Designing a minibinder against a YdaS family helix-turn-helix protein

The site on this Sutterella protein poses a problem of mixed chemistry. Hydrophobic side chains lie among glutamates, lysines, an arginine and polar loops, so a binder must cover greasy surface while accommodating the charges around it. All structures and outcomes here are model predictions, untested by experiment.

Target sequence: MTATSTASTPQSERKVEELLGPDLALACVNGNASALARILGITPQAVWGWKKKGYVPAQSAKKIAEIFKVSREDLNPKVFG

Starting binder, 71 residues: QPPPFYETEAVRLLRLVVDILIEMIREGELDAERAIIMLRRAVRNAPPSERAAYERLLRRFEREVEEILAQ

In silico complex, binder last:
């Protein structure tokens, strides 16, 4: 019973800290665009559109960052970087 | 300074998120183990003012998920 700290953090969470833009946003909900769409009050089509653009819109980035405690700058470096 | 009887916008939104994720796990649309990982990260990164609320919501999430998986 020795590993109760950050060392017990799963590898997928480690990988989240390396993600940017829409990939980071989707990682917060384990890749489920429908979940993210419900959370934000938008369509899954809009979420998929982010992947084509390569960034999360500023309003959505603010909400995701506030909820999941990830960096707004990592979600949308153009507006927040 | 914020009034002491208001919950933050983040806590309010997290409650909605927890409800949505539980529903999706019940429907078989989302992997419970990976969702737990992300919520635990959010709790660790929550500021002190929100951490108790985040911890309560995580515990509720884990309890509900455990019930779903026991079926």
């Amino acid at each position: 019973m020795t590993a109760t700290s950050t060392a017990s953090t799963p590898q997928s969470e480690r990988k989240v800290e390396e993600l940017l833009g829409p990939d980071l946003a989707l990682a917060c909900v384990n890749g489920n665009a429908s979940a993210l769409a419900r959370i934000l009050g938008i369509t899954p089509q809009a979420v998929w559109g982010w992947k084509k653009k390569g960034y999360v819109p500023a309003q959505s980035a603010k909400k995701i960052a506030e909820i999941f405690k990830v960096s707004r700058e990592d979600l949308n470096p153009k507006v927040f970087g | 300074q914020p009034p002491p009887f208001y919950e933050t916008e983040a806590v309010r939104l997290l409650r909605l998120v927890v409800d949505i994720l539980i529903e999706m796990i019940r429907e078989g649309e989302l992997d419970a183990e990976r969702a737990i990982i992300m919520l635990r990260r959010a709790v660790r990164n929550a500021p002190p003012s929100e951490r108790a609320a985040y911890e309560r919501l995580l515990r509720r999430f884990e309890r509900e998920v455990e019930e779903i998986l026991a079926q």

The binder's first helix lies against target Ile39 and Ile67, its second crosses target Val16, Cys28 and Phe68, and its third reaches target Lys69. Substitutions are always in the binder. Each variant is compared with the reference, the best design so far, and is carried forward only if it improves on it.

Ala10Trp is predicted to be neutral. The indole rests against target Glu66 just as the methyl group does, so the extra bulk finds no new partner. Alanine stays.

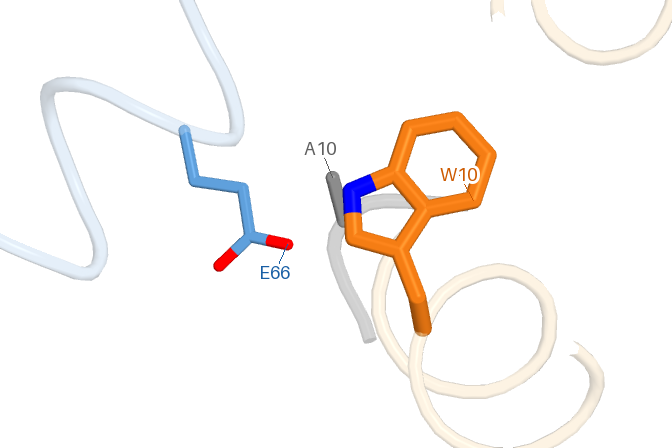
Ala10Trp beside target Glu66, with the old binder overlaid on the new pose, the old side chain gray, the new one orange and target residues blue. Throughout, dashed lines are the polar contacts of just the one model drawn; the discussion ignores those that don't recur across predictions.

Ala46Asp is computed to be unfavorable. This loop alanine grazes target Lys69, but aspartate makes no lasting contact despite its complementary charge. The pose shifts, gaining backbone hydrogen bonds while losing packing on target Cys28, Asn32 and Glu66.

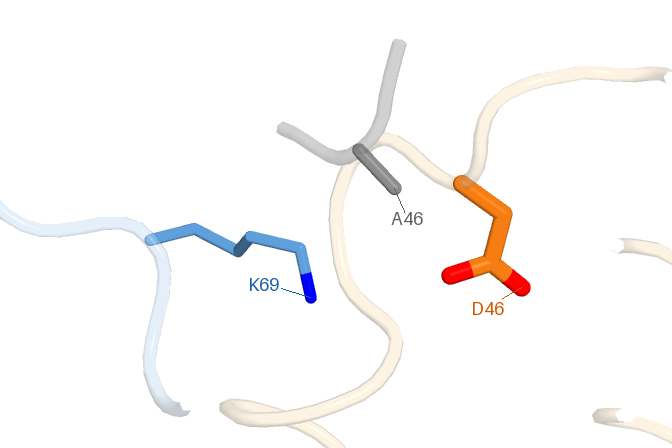
Ala46Asp near target Lys69.

With Glu29Ser + Arg34Thr + Ala42Tyr, computed binding goes down sharply, and the model cannot place the binder reliably. The original residues contact target Asn32, Asn30 and Phe68, respectively. Tyrosine may be too large for alanine's place against Phe68, though any of the three could be responsible.

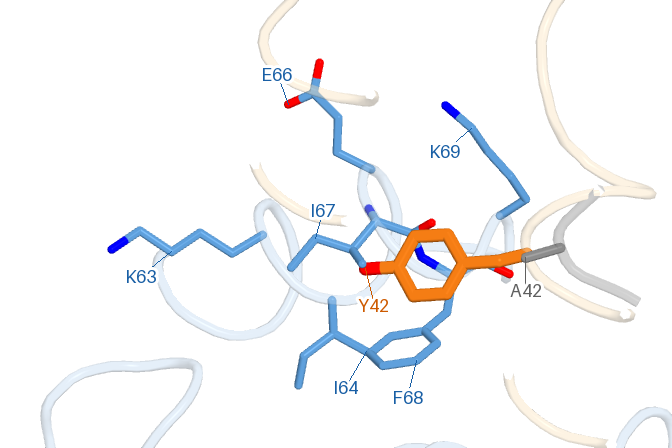
Ala42Tyr overlaid on the reference pose, near target Ile67, Phe68 and Lys69.

Leu14Tyr + Leu16Arg + Ile20Met + Glu23His is predicted to weaken binding greatly. In the first helix, the new arginine hydrogen-bonds to the backbone of target Arg38, while tyrosine and histidine add no contacts. Methionine keeps Arg38 but trades target Ile39 for Ala35, which may cost useful hydrophobic packing.

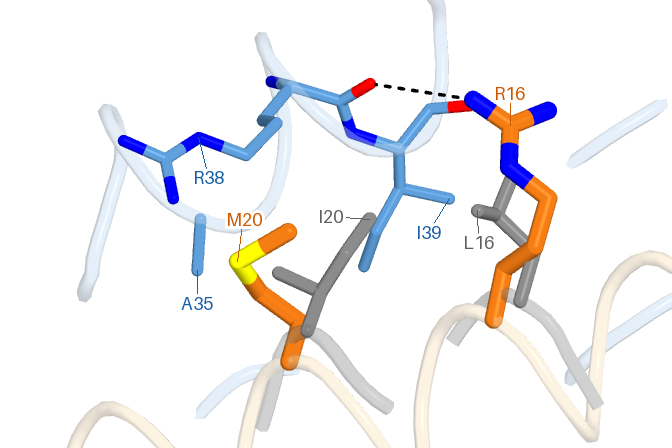
Ile20Met and Leu16Arg with target Ala35, Arg38 and Ile39.

Ala10His is less likely to bind, by the model. Histidine still sits against target Glu66, and binder Leu30 loses touch with target Asn32. Since tryptophan is tolerated here, size alone does not explain the result.

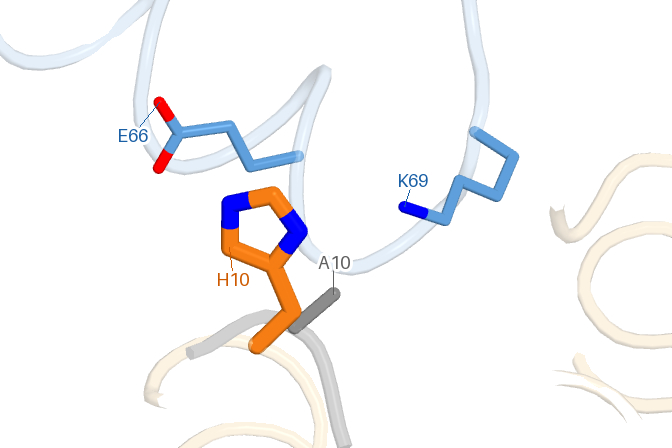
Ala10His near target Glu66 and Lys69.

Val17Glu + Ile20Val + Arg34Asp + Arg41Ala is predicted to be strongly deleterious, leaving no trustworthy pose. It puts a carboxylate where valine meets target Ile39, Ile67 and Phe68, and removes the salt bridge from binder Arg41 to target Glu17. Burying charge is usually costly, but the four effects cannot be separated.

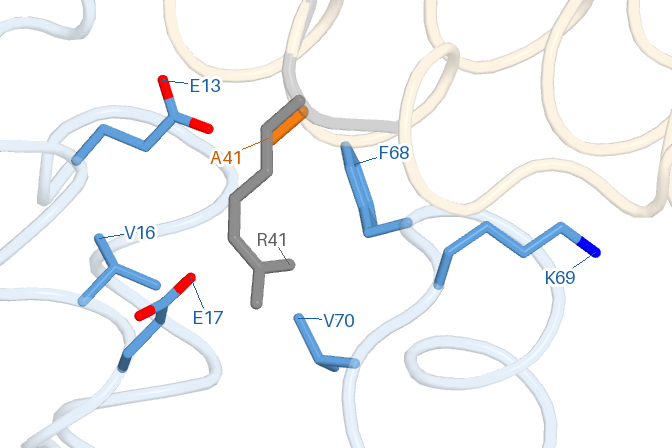
Arg41Ala overlaid on the reference pose, with target Glu13, Val16 and Glu17.

Val17Ala is predicted to strengthen binding and becomes the reference. Of valine's three hydrophobic partners, alanine keeps only target Ile39. Fewer contacts can thus accompany a better prediction: perhaps the branched valine crowds this spot, and alanine also favors the helix it sits in.

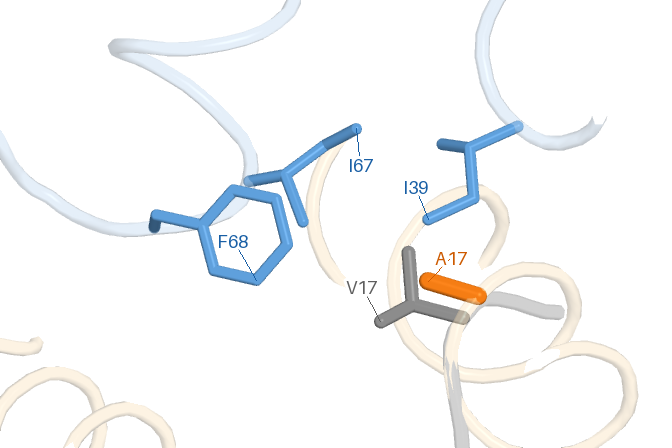
Val17Ala facing target Ile39, Ile67 and Phe68.

Computed binding goes down with Met38Phe + Leu39Ser + Arg41Tyr, all in the second helix. Phenylalanine keeps target Cys28 but loses Val16, and serine gives up a slight contact with target Phe68. Tyrosine settles against target Val16, Glu17 and Val70, apparently without making up for the losses.

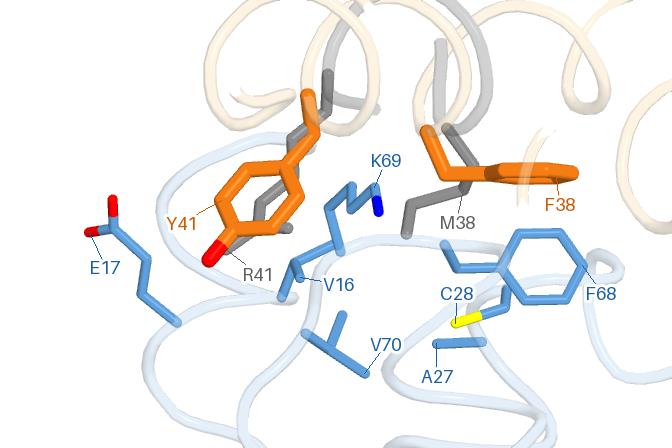
Met38Phe and Arg41Tyr with target Val16, Glu17, Cys28 and Val70.

Ile37Ser leaves computed binding about the same. Isoleucine only brushes target Ser12 and Glu13, and serine holds no contact, suggesting that this second-helix position contributes little at this stage. Isoleucine stays.

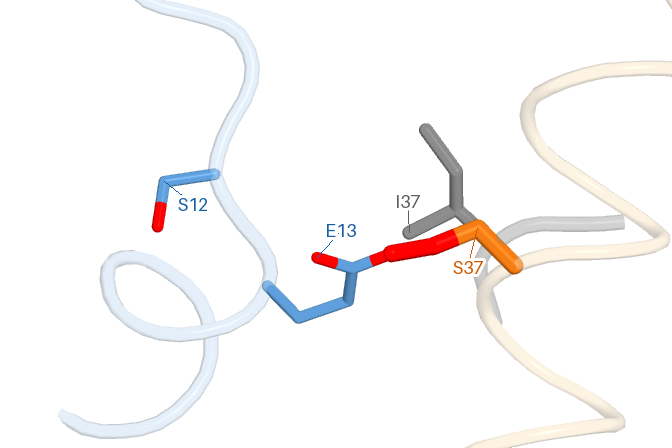
Ile37Ser near target Ser12 and Glu13.

Leu14Lys + Arg44Glu + Glu50Ser is computed to be very unfavorable, and its placement is uncertain. Lysine brings charge to a position that lies against target Ile67. The other substitutions remove the binder's side of two salt bridges, Arg44 to target Glu13 and Glu50 to target Lys69. Each is a plausible cost.

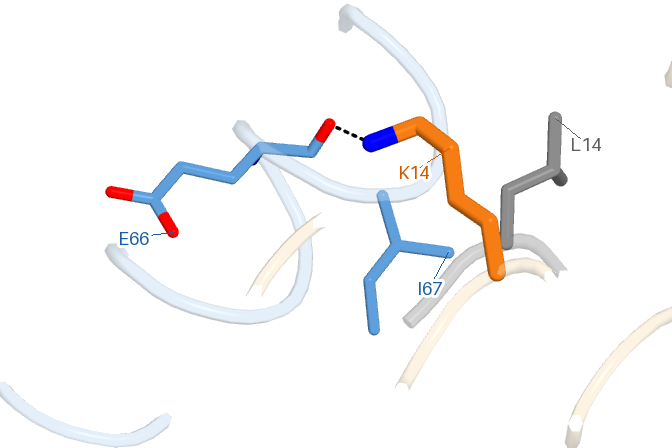
Leu14Lys near target Glu66 and Ile67.

Ile20Trp is far less likely to bind, by the model. Isoleucine lies against both target Arg38 and Ile39, whereas tryptophan keeps only Arg38. New contacts elsewhere, including a salt bridge from binder Arg41 to target Glu17, do not rescue it. Methionine at this position also loses Ile39, which suggests that this contact matters.

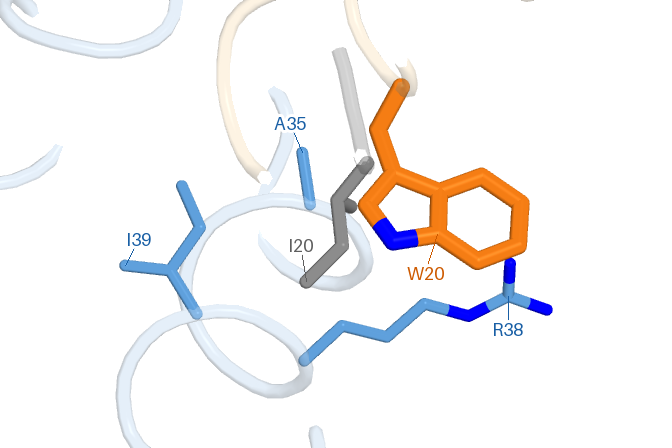
Ile20Trp with target Ala35, Arg38 and Ile39.

Leu14Met + Arg34Gln + Met38Ile is predicted to be beneficial and is carried forward. Isoleucine meets target Val29 and Asn30 in place of Val16 and Cys28, and binder Arg41 gains a hydrogen bond to the backbone of target Ala27. Methionine and glutamine touch target Ile67 and Asn30 more lightly than their predecessors, and contacts with target Asn32 and Phe68 are lost. The second helix may sit better, but no single substitution can take the credit.

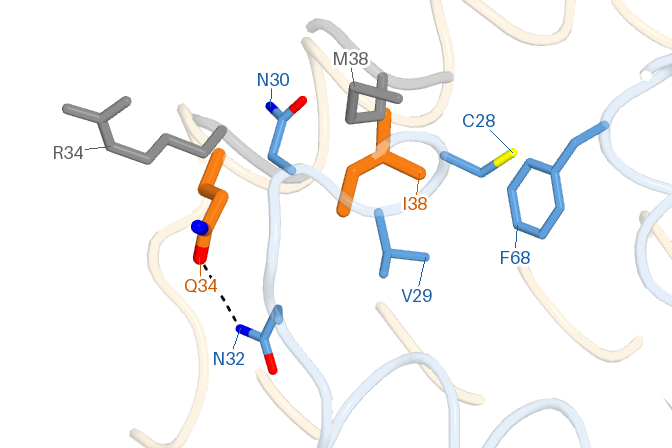
Met38Ile and Arg34Gln near target Cys28, Val29 and Asn30, with the old binder overlaid on the new pose.

Computed binding goes up with Pro4Ser + Met24Ala + Ile25Val + Glu33Asp, making this the new reference. Only position 24 touches the target: methionine lies across target Ser34, Ala35 and Arg38, while alanine just reaches Asn32. Binder Ile20 gains target Ala35, Leu21 gains target Ile39, and Glu29 recovers its backbone hydrogen bond to target Asn32, although the recent Val29 and Ala27 contacts go. Trimming methionine may let the first helix settle closer, but the other substitutions could also contribute.

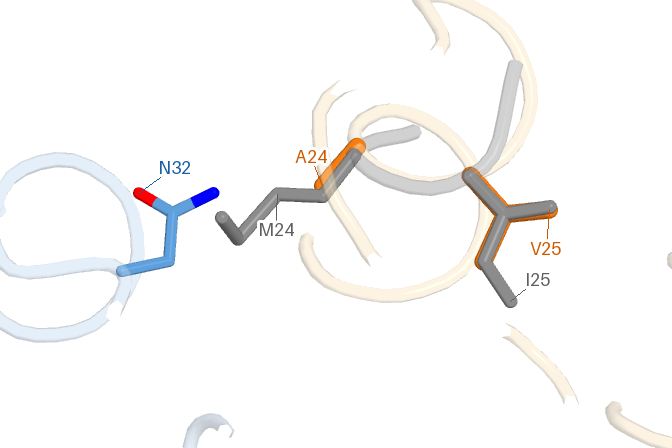
Met24Ala and Ile25Val near target Asn32, with the old binder overlaid on the new pose.

Leu21Phe + Leu30Val + Ala46Arg + Glu50Arg is predicted to weaken binding severely, with no dependable pose. Phenylalanine enlarges a side chain already against target Ile39. Both arginines replace residues near target Lys69, one of them its salt-bridge partner, so repulsion is a possible cause.

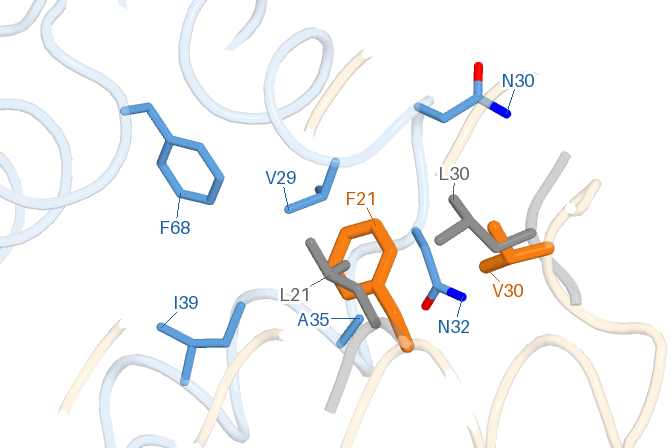
Leu21Phe and Leu30Val with target Val29, Asn30 and Ile39.

Ala10Leu is computed to be unfavorable. Like every residue tried here, leucine leans on target Glu66, so the contacts do not explain the decline.

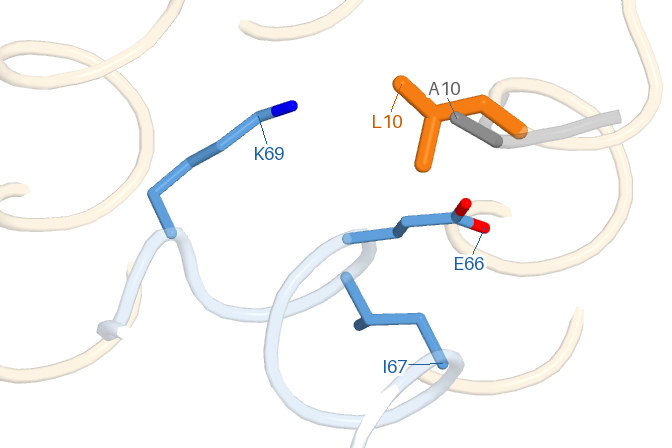
Ala10Leu near target Glu66, Ile67 and Lys69.

For Ala17Ser + Ile38Thr + Arg41Phe + Ala46Leu, computed binding goes down steeply. Serine keeps target Ile39, leucine meets target Lys69, and threonine leaves target Cys28 to hydrogen-bond with Val29 and Asn32. Phenylalanine cannot make arginine's hydrogen bonds to the backbone of target Phe68 and Lys69. The pose shifts and binder Ile20 loses target Ala35 and Ile39, losses that probably outweigh the new polar contacts.

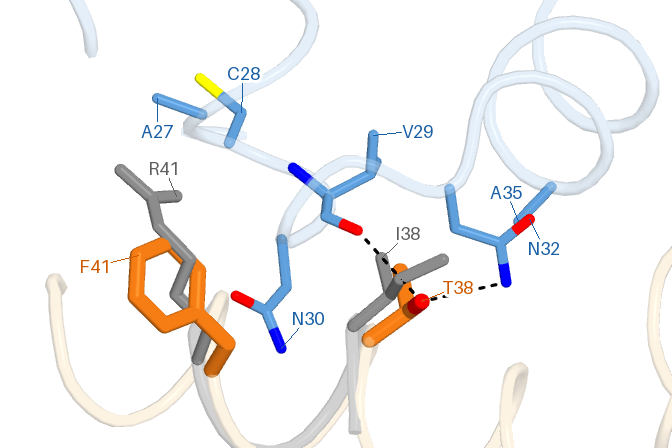
Ile38Thr and Arg41Phe near target Cys28, Val29, Asn30 and Asn32, with the old binder overlaid on the new pose.

Ala46Gly + Glu50Arg + Tyr54Trp is predicted to be highly deleterious. Glycine still grazes target Lys69, but arginine forfeits the salt bridge to it. Tryptophan rests on target Ile67 without tyrosine's hydrogen bonds to the backbone of target Glu66 and Ile67. The third helix thus loses both polar anchors, a likely reason for the drop.

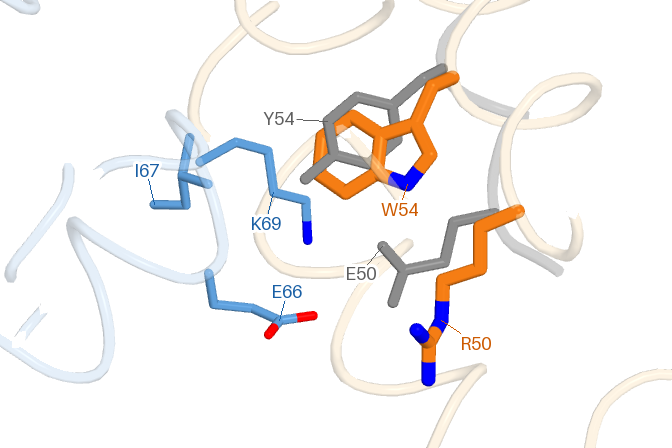
Tyr54Trp and Glu50Arg with target Glu66, Ile67 and Lys69.

By the model, Met14Arg + Asn45Gln + Pro47Phe + Glu50Ser is much less likely to bind. Arginine gains a salt bridge and a backbone hydrogen bond with target Glu66, but brings its charge close to target Lys69. Glutamine keeps asparagine's contact with that lysine, while phenylalanine and serine lose theirs. The new salt bridge apparently cannot offset these changes, which include losing the one from Glu50.

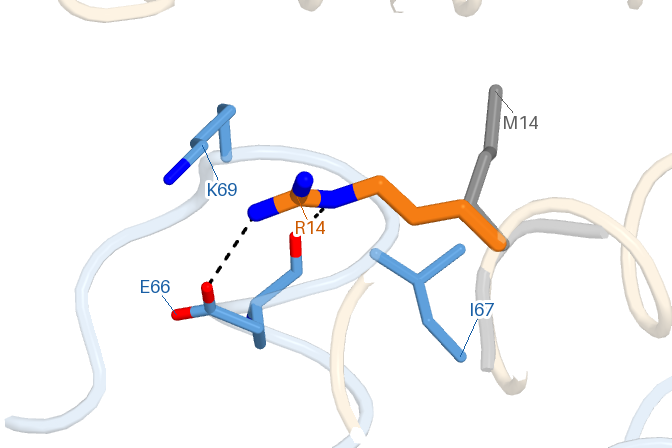
Met14Arg with target Glu66, Ile67 and Lys69.

The best design overall carries Pro4Ser + Leu14Met + Val17Ala + Met24Ala + Ile25Val + Glu33Asp + Arg34Gln + Met38Ile. It is computed to be far more favorable than the start, and the model is confident of its interface.

Final sequence: QPPSFYETEAVRLMRLAVDILIEAVREGELDADQAIIILRRAVRNAPPSERAAYERLLRRFEREVEEILAQ

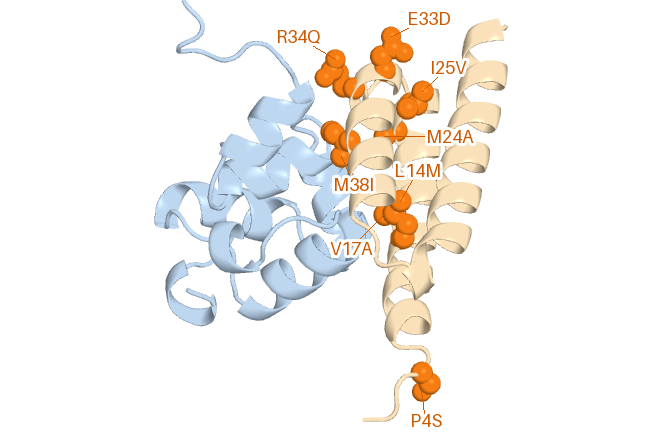
The final complex, with the target pale blue, the binder pale orange and side chains that differ from the start as orange spheres.

The predictions favor compact, nonpolar side chains along the binder's first helix: alanine at 17, with Ile20 and Leu21 joining it on target Ile39, and Leu13 on target Ile67. Positions 17 and 20 have the clearest support, from single substitutions. Nothing tried improves on Ala10, and alanine at 24 belongs to a favorable combination. In the second helix, the favored design sets Ile38 against target Cys28 and the small Ala42 against target Phe68.

Around this core, the predictions favor specific polar partners. Binder Glu29 and Gln34 hydrogen-bond to target Asn32 and Ser12, Arg44 pairs with target Glu13, and Arg41 and Tyr54 bond to the target backbone from Glu66 to Lys69. Binder Glu50 pairs with target Lys69, and every variant replacing it is predicted to be much weaker, although it is never changed alone. The predictions argue against tryptophan at 20, aspartate at 46, histidine or leucine at 10 and, more tentatively, added charge on the hydrophobic face or positive charge beside target Lys69.